# Mutations in an antibody Fv modelled against a Trm112 family protein

The target was a Trm112 family protein from a Xanthomonadales bacterium: MDRRLLEILCCPATRVALRPVDREGLDRLNQQIRQGDVRRIDGAVQVDDLQEALITVDAQRIYRIDDGIPVLLADEGIAGSQFPEFR

The starting Fv, with heavy and light chains each numbered sequentially, was: VH: QVQLVQSGGGLVQPGGSLRVSCAASGFTLRYAVMDWVRQAPGKGFEWVGRSSSKVYSETTEYAASVRGRFTISRHTSEDLLYLELNTVKTEDTAVYFCARVNLEIEDGSLYADALNIWGQGTMVTVSS VL: DIQMTQSPSSVSASVGDRVIITCRASQGISDYVAWYQQKPGRAPRLLIYDASNLQSGVPSRFSGRGSGTEFTLTINSLQPEDFATYYCQQDSSSPYTFGGGTKVEIK

Co-folded model of the target and the binder:
């Protein structure tokens, strides 16, 4: 086993596998963020553009990556229901 | 700008204790994986320990030479990383560096990589 | 523990020379080697990660190769700012050990 492995990335709430949001999806996500229309699950408004993001394979939850670091906290996720085009 | 600014250090007697601090800016320490590395005067480097983020599987690893004597801790609301040196010996005399471990995401997994951001170093001298 | 044996311990060279530095691991470590440059009184700077990948902002005259147990750092056409001490580190498994260093000096 690779000793450099820190974590197998999965949704902290549901344990569903995660995949990267591609550039087109990220651009669309950031467009909605700039409009002020995106809330995290904890109710906070997402104000900053995302550099990178992960999405559950069932498209239910989105998690940001900050400076190469995935933020896998259930409350800080973005509900995928706001982005039906990711399905 | 991403940087690590260190403070603390100085002279300590054998058997004593000392704390070295590392302040992160330009990134959130809470999510980072961080190393402590030391360099004795005129010598090469010795890895001291690794602190992984609580966001994942929190672990703290220590080199055998310091295990049980040194403690790595975080004050994440202040973006501070600490190295507490206890029961120090003269062979602990070194410049201590904090460094950020680069993280790579590949095929749904997170991997640790090389040390891409280093603090400026803090001298600790253990002498009677 | 994985030992990293670095050679030579020092080399005298002139600007424009090609310098080759070798690290050998005591066991197979895939390509999990990093190379650092350190100038006196300064923190190290990452040059190469995963044996052969050039870190952002590092000049292309630096290159790395190797896999398994033998790894090299090459400096093509040495520049005045390249006179420093160079270290390898394995990041395969803890403790993440360093080589003993190679001091590159002006001839």
């Amino acid at each position: 086993m690779d000793r450099r492995l820190l974590e197998i990335l999965c949704c902290p709430a549901t344990r569903v596998a995660l995949r990267p949001v591609d550039r087109e999806g990220l651009d669309r996500l950031n467009q909605q963020i700039r409009q002020g229309d995106v809330r995290r699950i904890d109710g906070a408004v997402q104000v900053d553009d995302l550099q990178e993001a992960l999405i559950t394979v069932d498209a239910q939850r989105i998690y940001r990556i900050d400076d190469g670091i995935p933020v896998l906290l259930a409350d800080e996720g973005i509900a995928g229901s706001q982005f039906p085009e990711f399905r | 700008q991403v940087q690590l600014v260190q403070s603390g250090g100085g002279l300590v007697q054998p058997g004593g204790s000392l704390r070295v601090s590392c302040a992160a800016s330009g990134f959130t320490l809470r999510y980072a994986v961080m190393d402590w590395v030391r360099q004795a005067p005129g010598k090469g480097f010795e890895w001291v320990g690794r602190s992984s983020s609580k966001v994942y599987s929190e672990t703290t690893e220590y080199a055998a030479s310091v295990r049980g004597r040194f403690t790595i801790s975080r004050h994440t609301s202040e973006d501070l990383l600490y190295l507490e040196l206890n029961t120090v010996k003269t062979e602990d005399t070194a410049v201590y560096f904090c460094a950020r471990v680069n993280l790579e995401i590949e095929d749904g997994s997170l991997y640790a990589d090389a040390l891409n951001i280093w603090g400026q170093g803090t001298m600790v001298t253990v002498s009677s | 523990d994985i030992q990293m044996t670095q050679s030579p311990s020092s080399v005298s060279a002139s600007v424009g020379d090609r310098v080759i530095i070798t690290c050998r691991a005591s066991q197979g470590i895939s390509d999990y080697v990093a190379w650092y440059q350190q100038k006196p009184g300064r923190a190290p700077r990452l040059l190469i990660y995963d044996a052969s990948n050039l870190q952002s902002g590092v000049p292309s005259r630096f290159s790395g190769r190797g896999s398994g147990t033998e790894f090299t750092l090459t400096i093509n056409s040495l520049q005045p700012e390249d006179f420093a001490t160079y270290y390898c580190q394995q990041d395969s498994s803890s403790p993440y050990t360093f080589g003993g260093g190679t001091k590159v000096e002006i001839k």

All structures and changes in binding were computed, not measured, and reflect how a predictive model judged each variant's interface.

Step 1. The mutation heavy Y31F removed the hydroxyl from a CDR-H1 ring that lay against target I69, V71 and L73. When binding was assessed, the variant was predicted to bind more strongly than the starting design, and it became the reference. Heavy F31 kept those contacts and added target L72, although heavy L103 lost touch with target I69. This patch is aliphatic, and a wholly nonpolar ring probably suited it better.

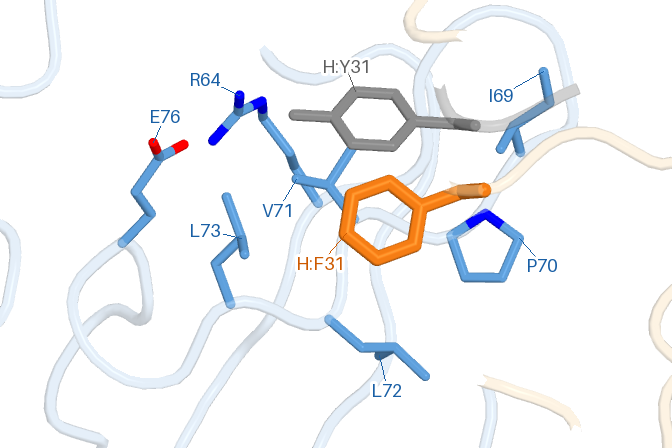
Heavy Y31F near target I69, V71, L72 and L73, with the old side chain gray, the new one orange and the target's residues blue. Throughout, dashed lines are the polar contacts of just the one model drawn; the text follows the consensus of the predictions, so the two can differ.

Step 2. Heavy I105L altered a CDR-H3 residue nestled among target L9, L54, I65 and P70. Engineered into the reference, the mutation loosened predicted binding and was dropped. The leucine kept target L54 and reached P20, but gave up L9, I65 and P70. Since the two side chains are isomers, the loss probably came from shape: isoleucine branches closer to the backbone.

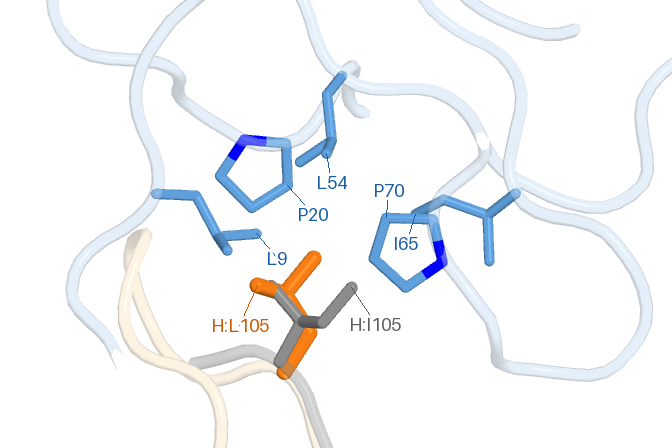
Heavy I105L with target L9, P20, L54, I65 and P70.

Step 3. Heavy R30M/F31W changed neighbors in CDR-H1, where the arginine grazed target L73 and the phenylalanine rested on I69, V71, L72 and L73. Once the pair was introduced, the Fv became a much weaker binder in the model, and the reference stood. No reliable pose emerged. Tryptophan may have been too bulky for the patch, but its effect could not be separated from that of the methionine.

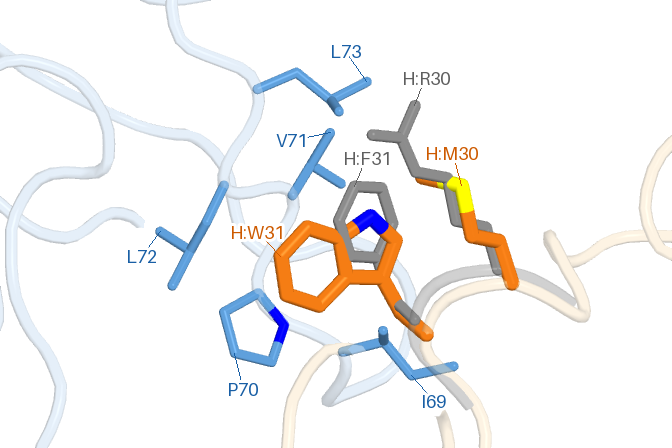
Heavy R30M/F31W with target I69, P70, V71, L72 and L73.

Step 4. Heavy V55S/L110F paired a CDR-H2 valine that had no lasting target contact with a CDR-H3 leucine that touched target L6, E7, L9 and P70. That leucine also made backbone hydrogen bonds with target L6 and E7. The variant was predicted to bind far less strongly than the reference and was discarded. The model could not place it with confidence. A rigid ring crowding the leucine's site was a plausible cause, though the serine may have contributed.

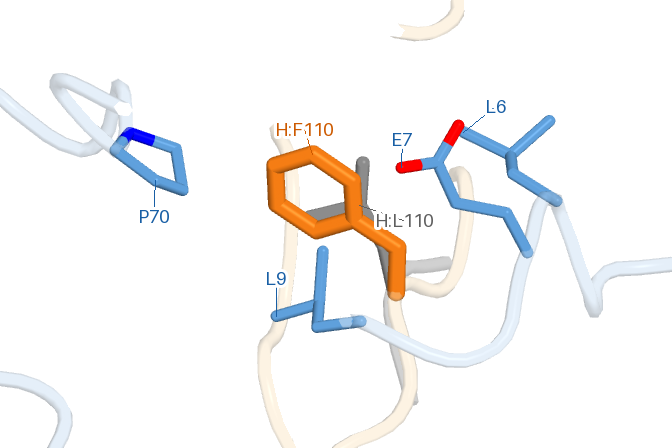
Heavy L110F with target L6, E7, L9 and P70.

Step 5. Heavy V55Q/light S92T replaced the same CDR-H2 valine, along with a CDR-L3 serine that brushed target R4. Built into the reference, the mutations tightened modelled binding, and both were carried forward. Heavy Q55 lay against target L72, light T92 only skimmed target R3 and R4, and heavy L103 regained target I69. Glutamine's longer reach may have helped, but neither mutation was tested alone.

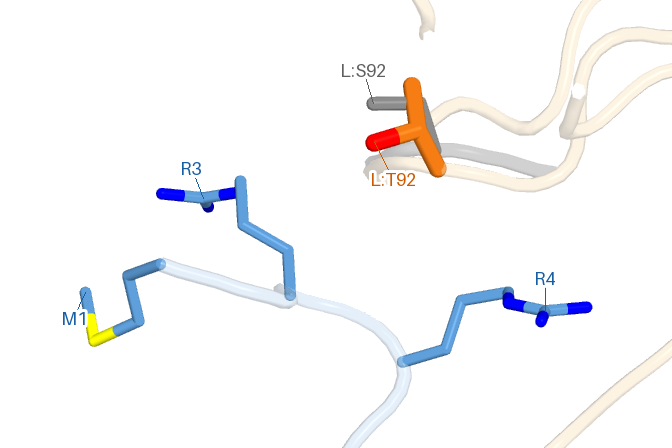
Light S92T with target M1, R3 and R4.

Step 6. Heavy F31N put a small amide in place of the ring, which now rested on target V71 and L73. With this mutation, the Fv became a weaker predicted binder, so the phenylalanine stayed. The asparagine made only glancing contact with target I69, P70 and V71. Heavy F27 also lost target I69, and heavy I105 lost target L54. A short polar side chain apparently could not cover this hydrophobic surface.

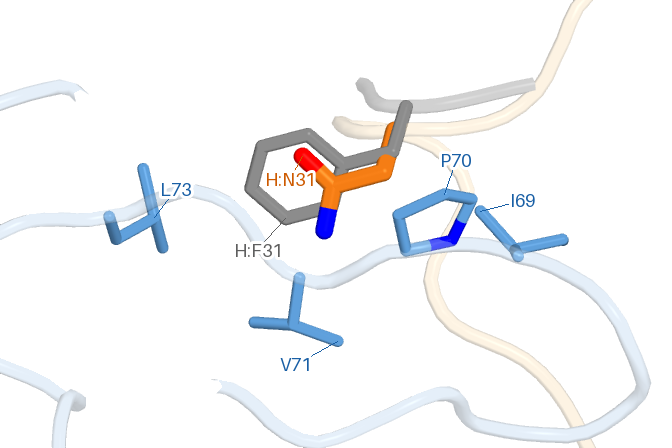
Heavy F31N with target I69, P70, V71 and L73.

Step 7. Heavy F31V/Y111D removed both the ring on target V71 and L73 and a CDR-H3 tyrosine lying along target D2, R4 and L5. The variant was expected to bind less strongly than the reference and was set aside. The valine touched target I69, V71 and L73, while the aspartate retained only R4. New links formed from heavy R30 to target E76 and from light T92 to the backbone of target R3, but heavy R50 came close to the like charge of R3. Lost aromatic surface at either site, or that repulsion, could have outweighed the gains.

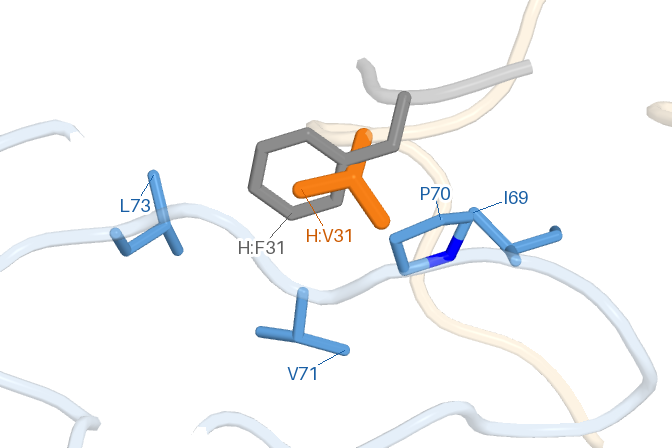
Heavy F31V with target I69, P70, V71 and L73.

Step 8. Heavy E104I/light Y32Q changed a CDR-H3 glutamate with no persistent target contact and a CDR-L1 tyrosine that hydrogen-bonded to target D2 and lay against D2 and R4. Placed in the reference, the pair roughly preserved predicted binding and was not adopted. Heavy I104 met target R3, and light Q32 touched target D2 and R3 without the hydrogen bond. Elsewhere, heavy E58 formed a salt bridge with target R4, and light S30 reached target D2. The target's N-terminus seemed to have traded one set of partners for a comparable one.

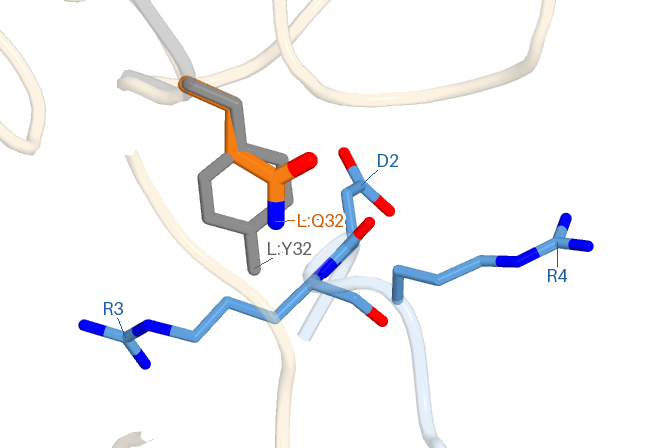
Light Y32Q with target D2, R3 and R4.

Step 9. Heavy R30Y/S109N replaced two peripheral residues, the arginine skimming target L73 and the CDR-H3 serine skimming target L5, E7 and I8. Once they were changed, the modelled Fv was neither an appreciably tighter nor a weaker binder, and the reference was kept. The tyrosine found no regular partner, while the asparagine settled against target L5. Heavy Q55 gained a hydrogen bond to the backbone of target L72, and heavy F27 lost target I69. These small shifts may have cancelled.

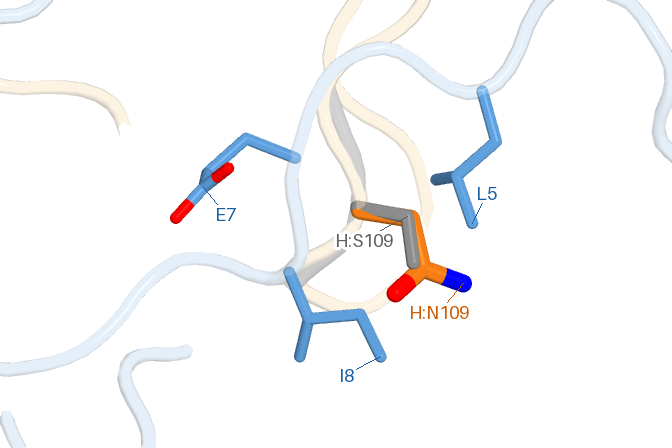
Heavy S109N with target L5, E7 and I8.

Step 10. Heavy L110N substituted a polar residue of similar size for the leucine that touched target L6, L9 and P70 and paired with the backbone of L6 and E7. The variant was computed to bind far less strongly than the reference and was rejected. The backbone hydrogen bonds survived, but the asparagine packed only against target L9, and heavy I105 lost target L54. Backbone pairing thus appeared insufficient without a hydrophobic side chain to fill the site.

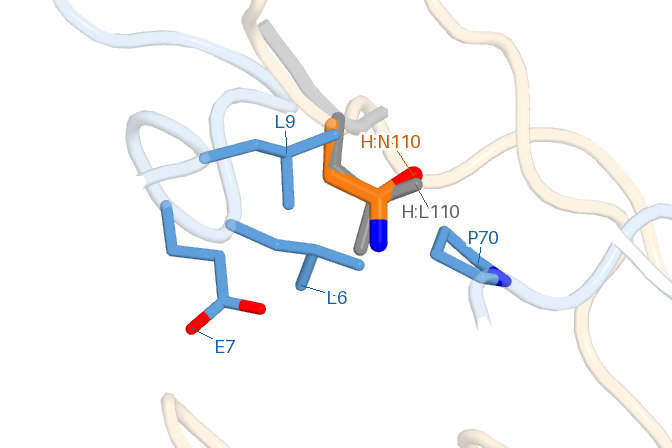
Heavy L110N with target L6, E7, L9 and P70.

Step 11. Heavy Y56N/S57R altered CDR-H2, where the tyrosine leaned on target E7 and the serine lightly touched target L6 and E7. Introduced into the reference, the mutations left predicted binding about the same and were not retained. The asparagine just reached target L72, and the arginine had no stable partner. That the contact with target E7 could go at so little cost suggested that these positions carried little of this interface.

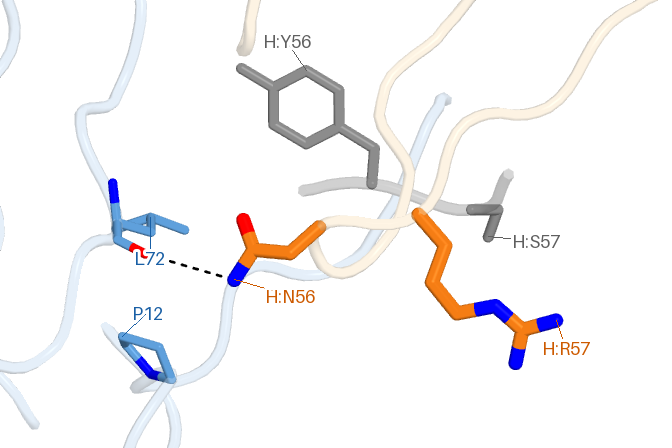
Heavy Y56N/S57R with target P12 and L72, the old binder laid onto the new pose.

Step 12. Heavy F31L/light D50A replaced the ring on target V71 and L73 and a CDR-L2 aspartate that formed a salt bridge with target R4. With both in place, the Fv became a much weaker binder in the prediction, and the reference was unchanged. The leucine touched target I69 and V71 but not L73, the alanine hardly reached target R4, and heavy L103 lost target I69. Both the missing charge pair and poorer coverage of the patch could have contributed.

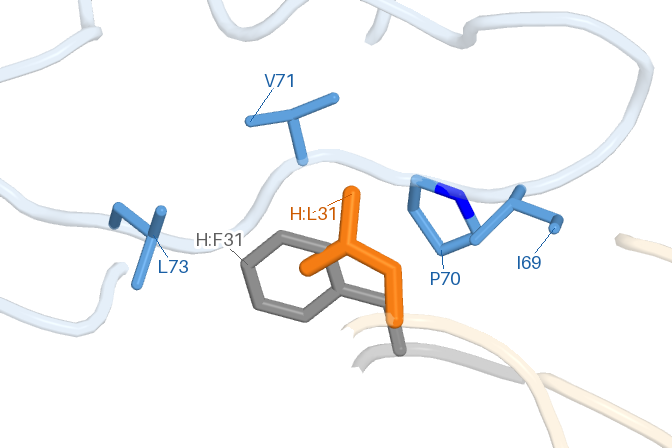
Heavy F31L with target I69, P70, V71 and L73.

Step 13. Heavy F27V/I105L shortened a CDR-H1 residue that lay on target I69 and again exchanged the isoleucine among target L9, L54, I65 and P70. The variant was predicted to bind much less strongly than the reference and went no further. The valine scarcely met target I69, and the leucine only grazed L9 and I65. Heavy L103 also left target I69, though heavy Q55 gained a hydrogen bond to the L72 backbone. The drop exceeded that in step 2, so the valine may have added to the leucine's poor fit, although the reference had changed in between.

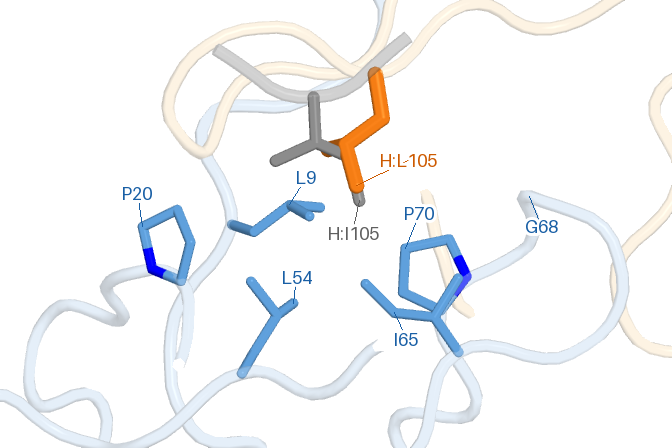
Heavy I105L with target L9, P20, L54, I65, G68 and P70.

Step 14. Heavy A114G/light Y32Q/light D91S changed a CDR-H3 alanine with no consistent target contact, the tyrosine on target D2 and R4, and a CDR-L3 aspartate that by now only brushed R4. Engineered together, the mutations tightened predicted binding and gave a new reference. Heavy G114 still made no lasting contact, and light S91 remained marginal. Light Q32 lay against target R3 and R4 and hydrogen-bonded to the R4 backbone, while heavy E106 and light D31 formed salt bridges with target R3. Heavy F27 and L103 lost target I69, and heavy L110 lost target P70. Better pairing of target R3 may explain the gain, but light Y32Q had been part of a neutral pair in step 8, and no single mutation could be credited.

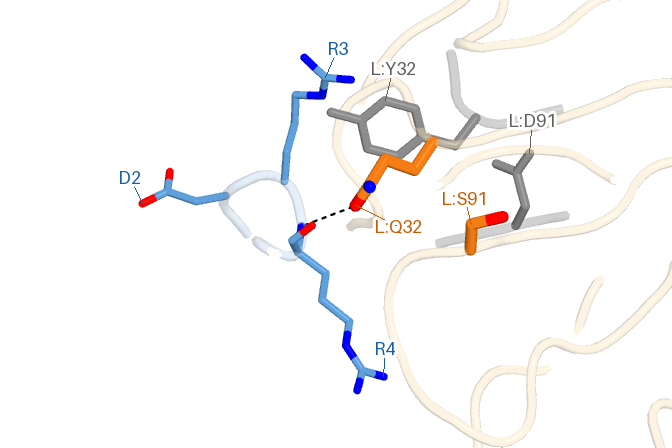
Light Y32Q/D91S with target D2, R3 and R4.

Step 15. Heavy R100M/light D50P removed two charges. The CDR-H3 arginine formed a salt bridge with target D67 and touched I69, and the aspartate now paired with target R3. Once these mutations were introduced, the Fv became a far weaker predicted binder, and neither was kept. No dependable pose was found. Loss of either salt bridge could have been responsible, as could distortion of CDR-L2 by the proline.

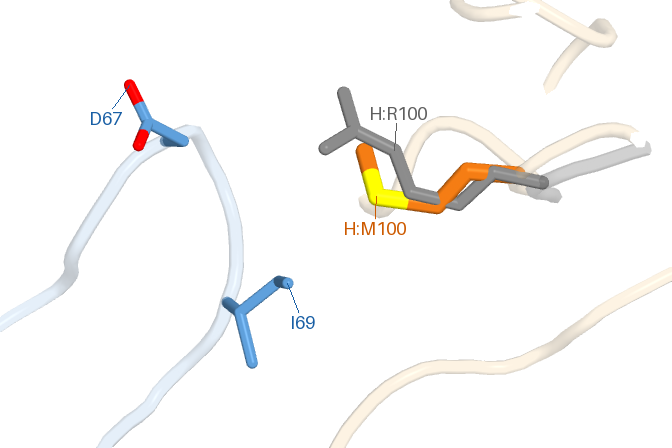
Heavy R100M with target D67 and I69.

Step 16. Heavy E104I/light S94D replaced the glutamate that still lacked a regular target contact and a CDR-L3 serine at the fringe of target R4. The variant was predicted to bind more strongly than the reference, and both mutations were kept. Light D94 formed a salt bridge with target R4, whereas heavy I104 made no sustained contact. Heavy Y56 gained target L6 and heavy L103 regained target I69, while light D31 lost its bridge to target R3. The new charge pair was the likeliest reason for the gain, although it was not isolated.

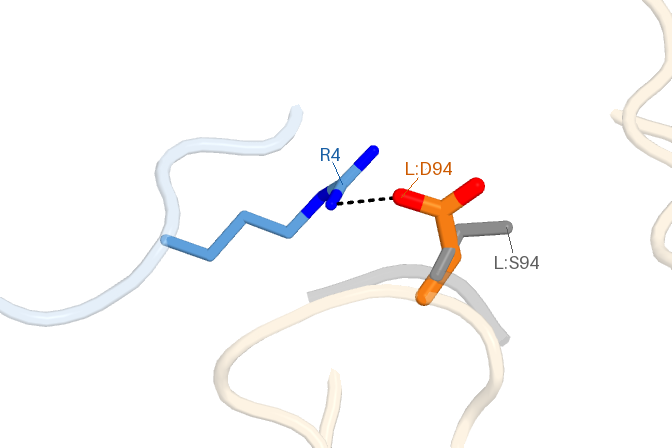
Light S94D with target R4.

The design from step 16 was the best overall, with a confidently modelled interface and far stronger predicted binding than the start. It carried heavy Y31F/V55Q/E104I/A114G and light Y32Q/D91S/S92T/S94D: VH: QVQLVQSGGGLVQPGGSLRVSCAASGFTLRFAVMDWVRQAPGKGFEWVGRSSSKQYSETTEYAASVRGRFTISRHTSEDLLYLELNTVKTEDTAVYFCARVNLIIEDGSLYADGLNIWGQGTMVTVSS VL: DIQMTQSPSSVSASVGDRVIITCRASQGISDQVAWYQQKPGRAPRLLIYDASNLQSGVPSRFSGRGSGTEFTLTINSLQPEDFATYYCQQSTSDPYTFGGGTKVEIK

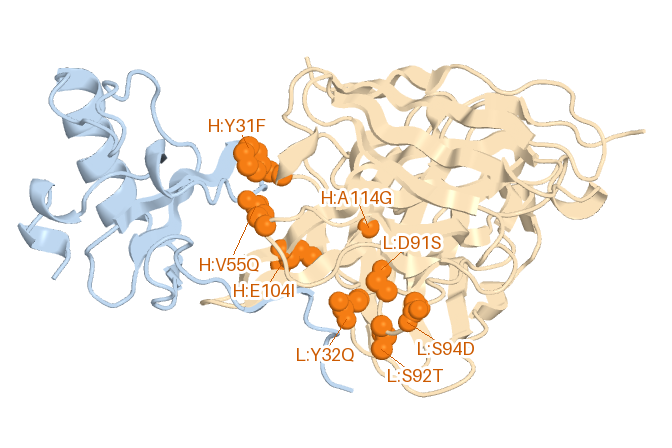
The whole final complex, with the target pale blue, the binder pale orange and the side chains that differ from the start as orange spheres.

The predictions favored a binder with closely fitted hydrophobic side chains at three sites. Phenylalanine at heavy 31 covered target V71 and L73, isoleucine at heavy 105 fitted against target L9, I65 and P70, and leucine at heavy 110 lay on target L6 and L9. The backbones of heavy G108 and L110 also hydrogen-bonded to the target's backbone at L9, L6 and E7.

Around these sites, the favored design matched the target's charges. Heavy R100 paired with target D67, heavy E106 and light D50 with target R3, and heavy E61 and light D94 with target R4. Glutamines at heavy 55 and light 32 bonded to the target's backbone, and heavy Y111 lay along target R3 to L5. Support for these choices came from contacts and combined mutations, and was therefore less direct.

The clearest substitutions to avoid were asparagine at heavy 31 or 110 and leucine at heavy 105. The predictions also disfavored combinations that placed larger rings at heavy 31 or 110, put aliphatic residues at heavy 31, or removed the charges of heavy R100 or light D50. Heavy 30, 56, 57 and 109 appeared more tolerant of change.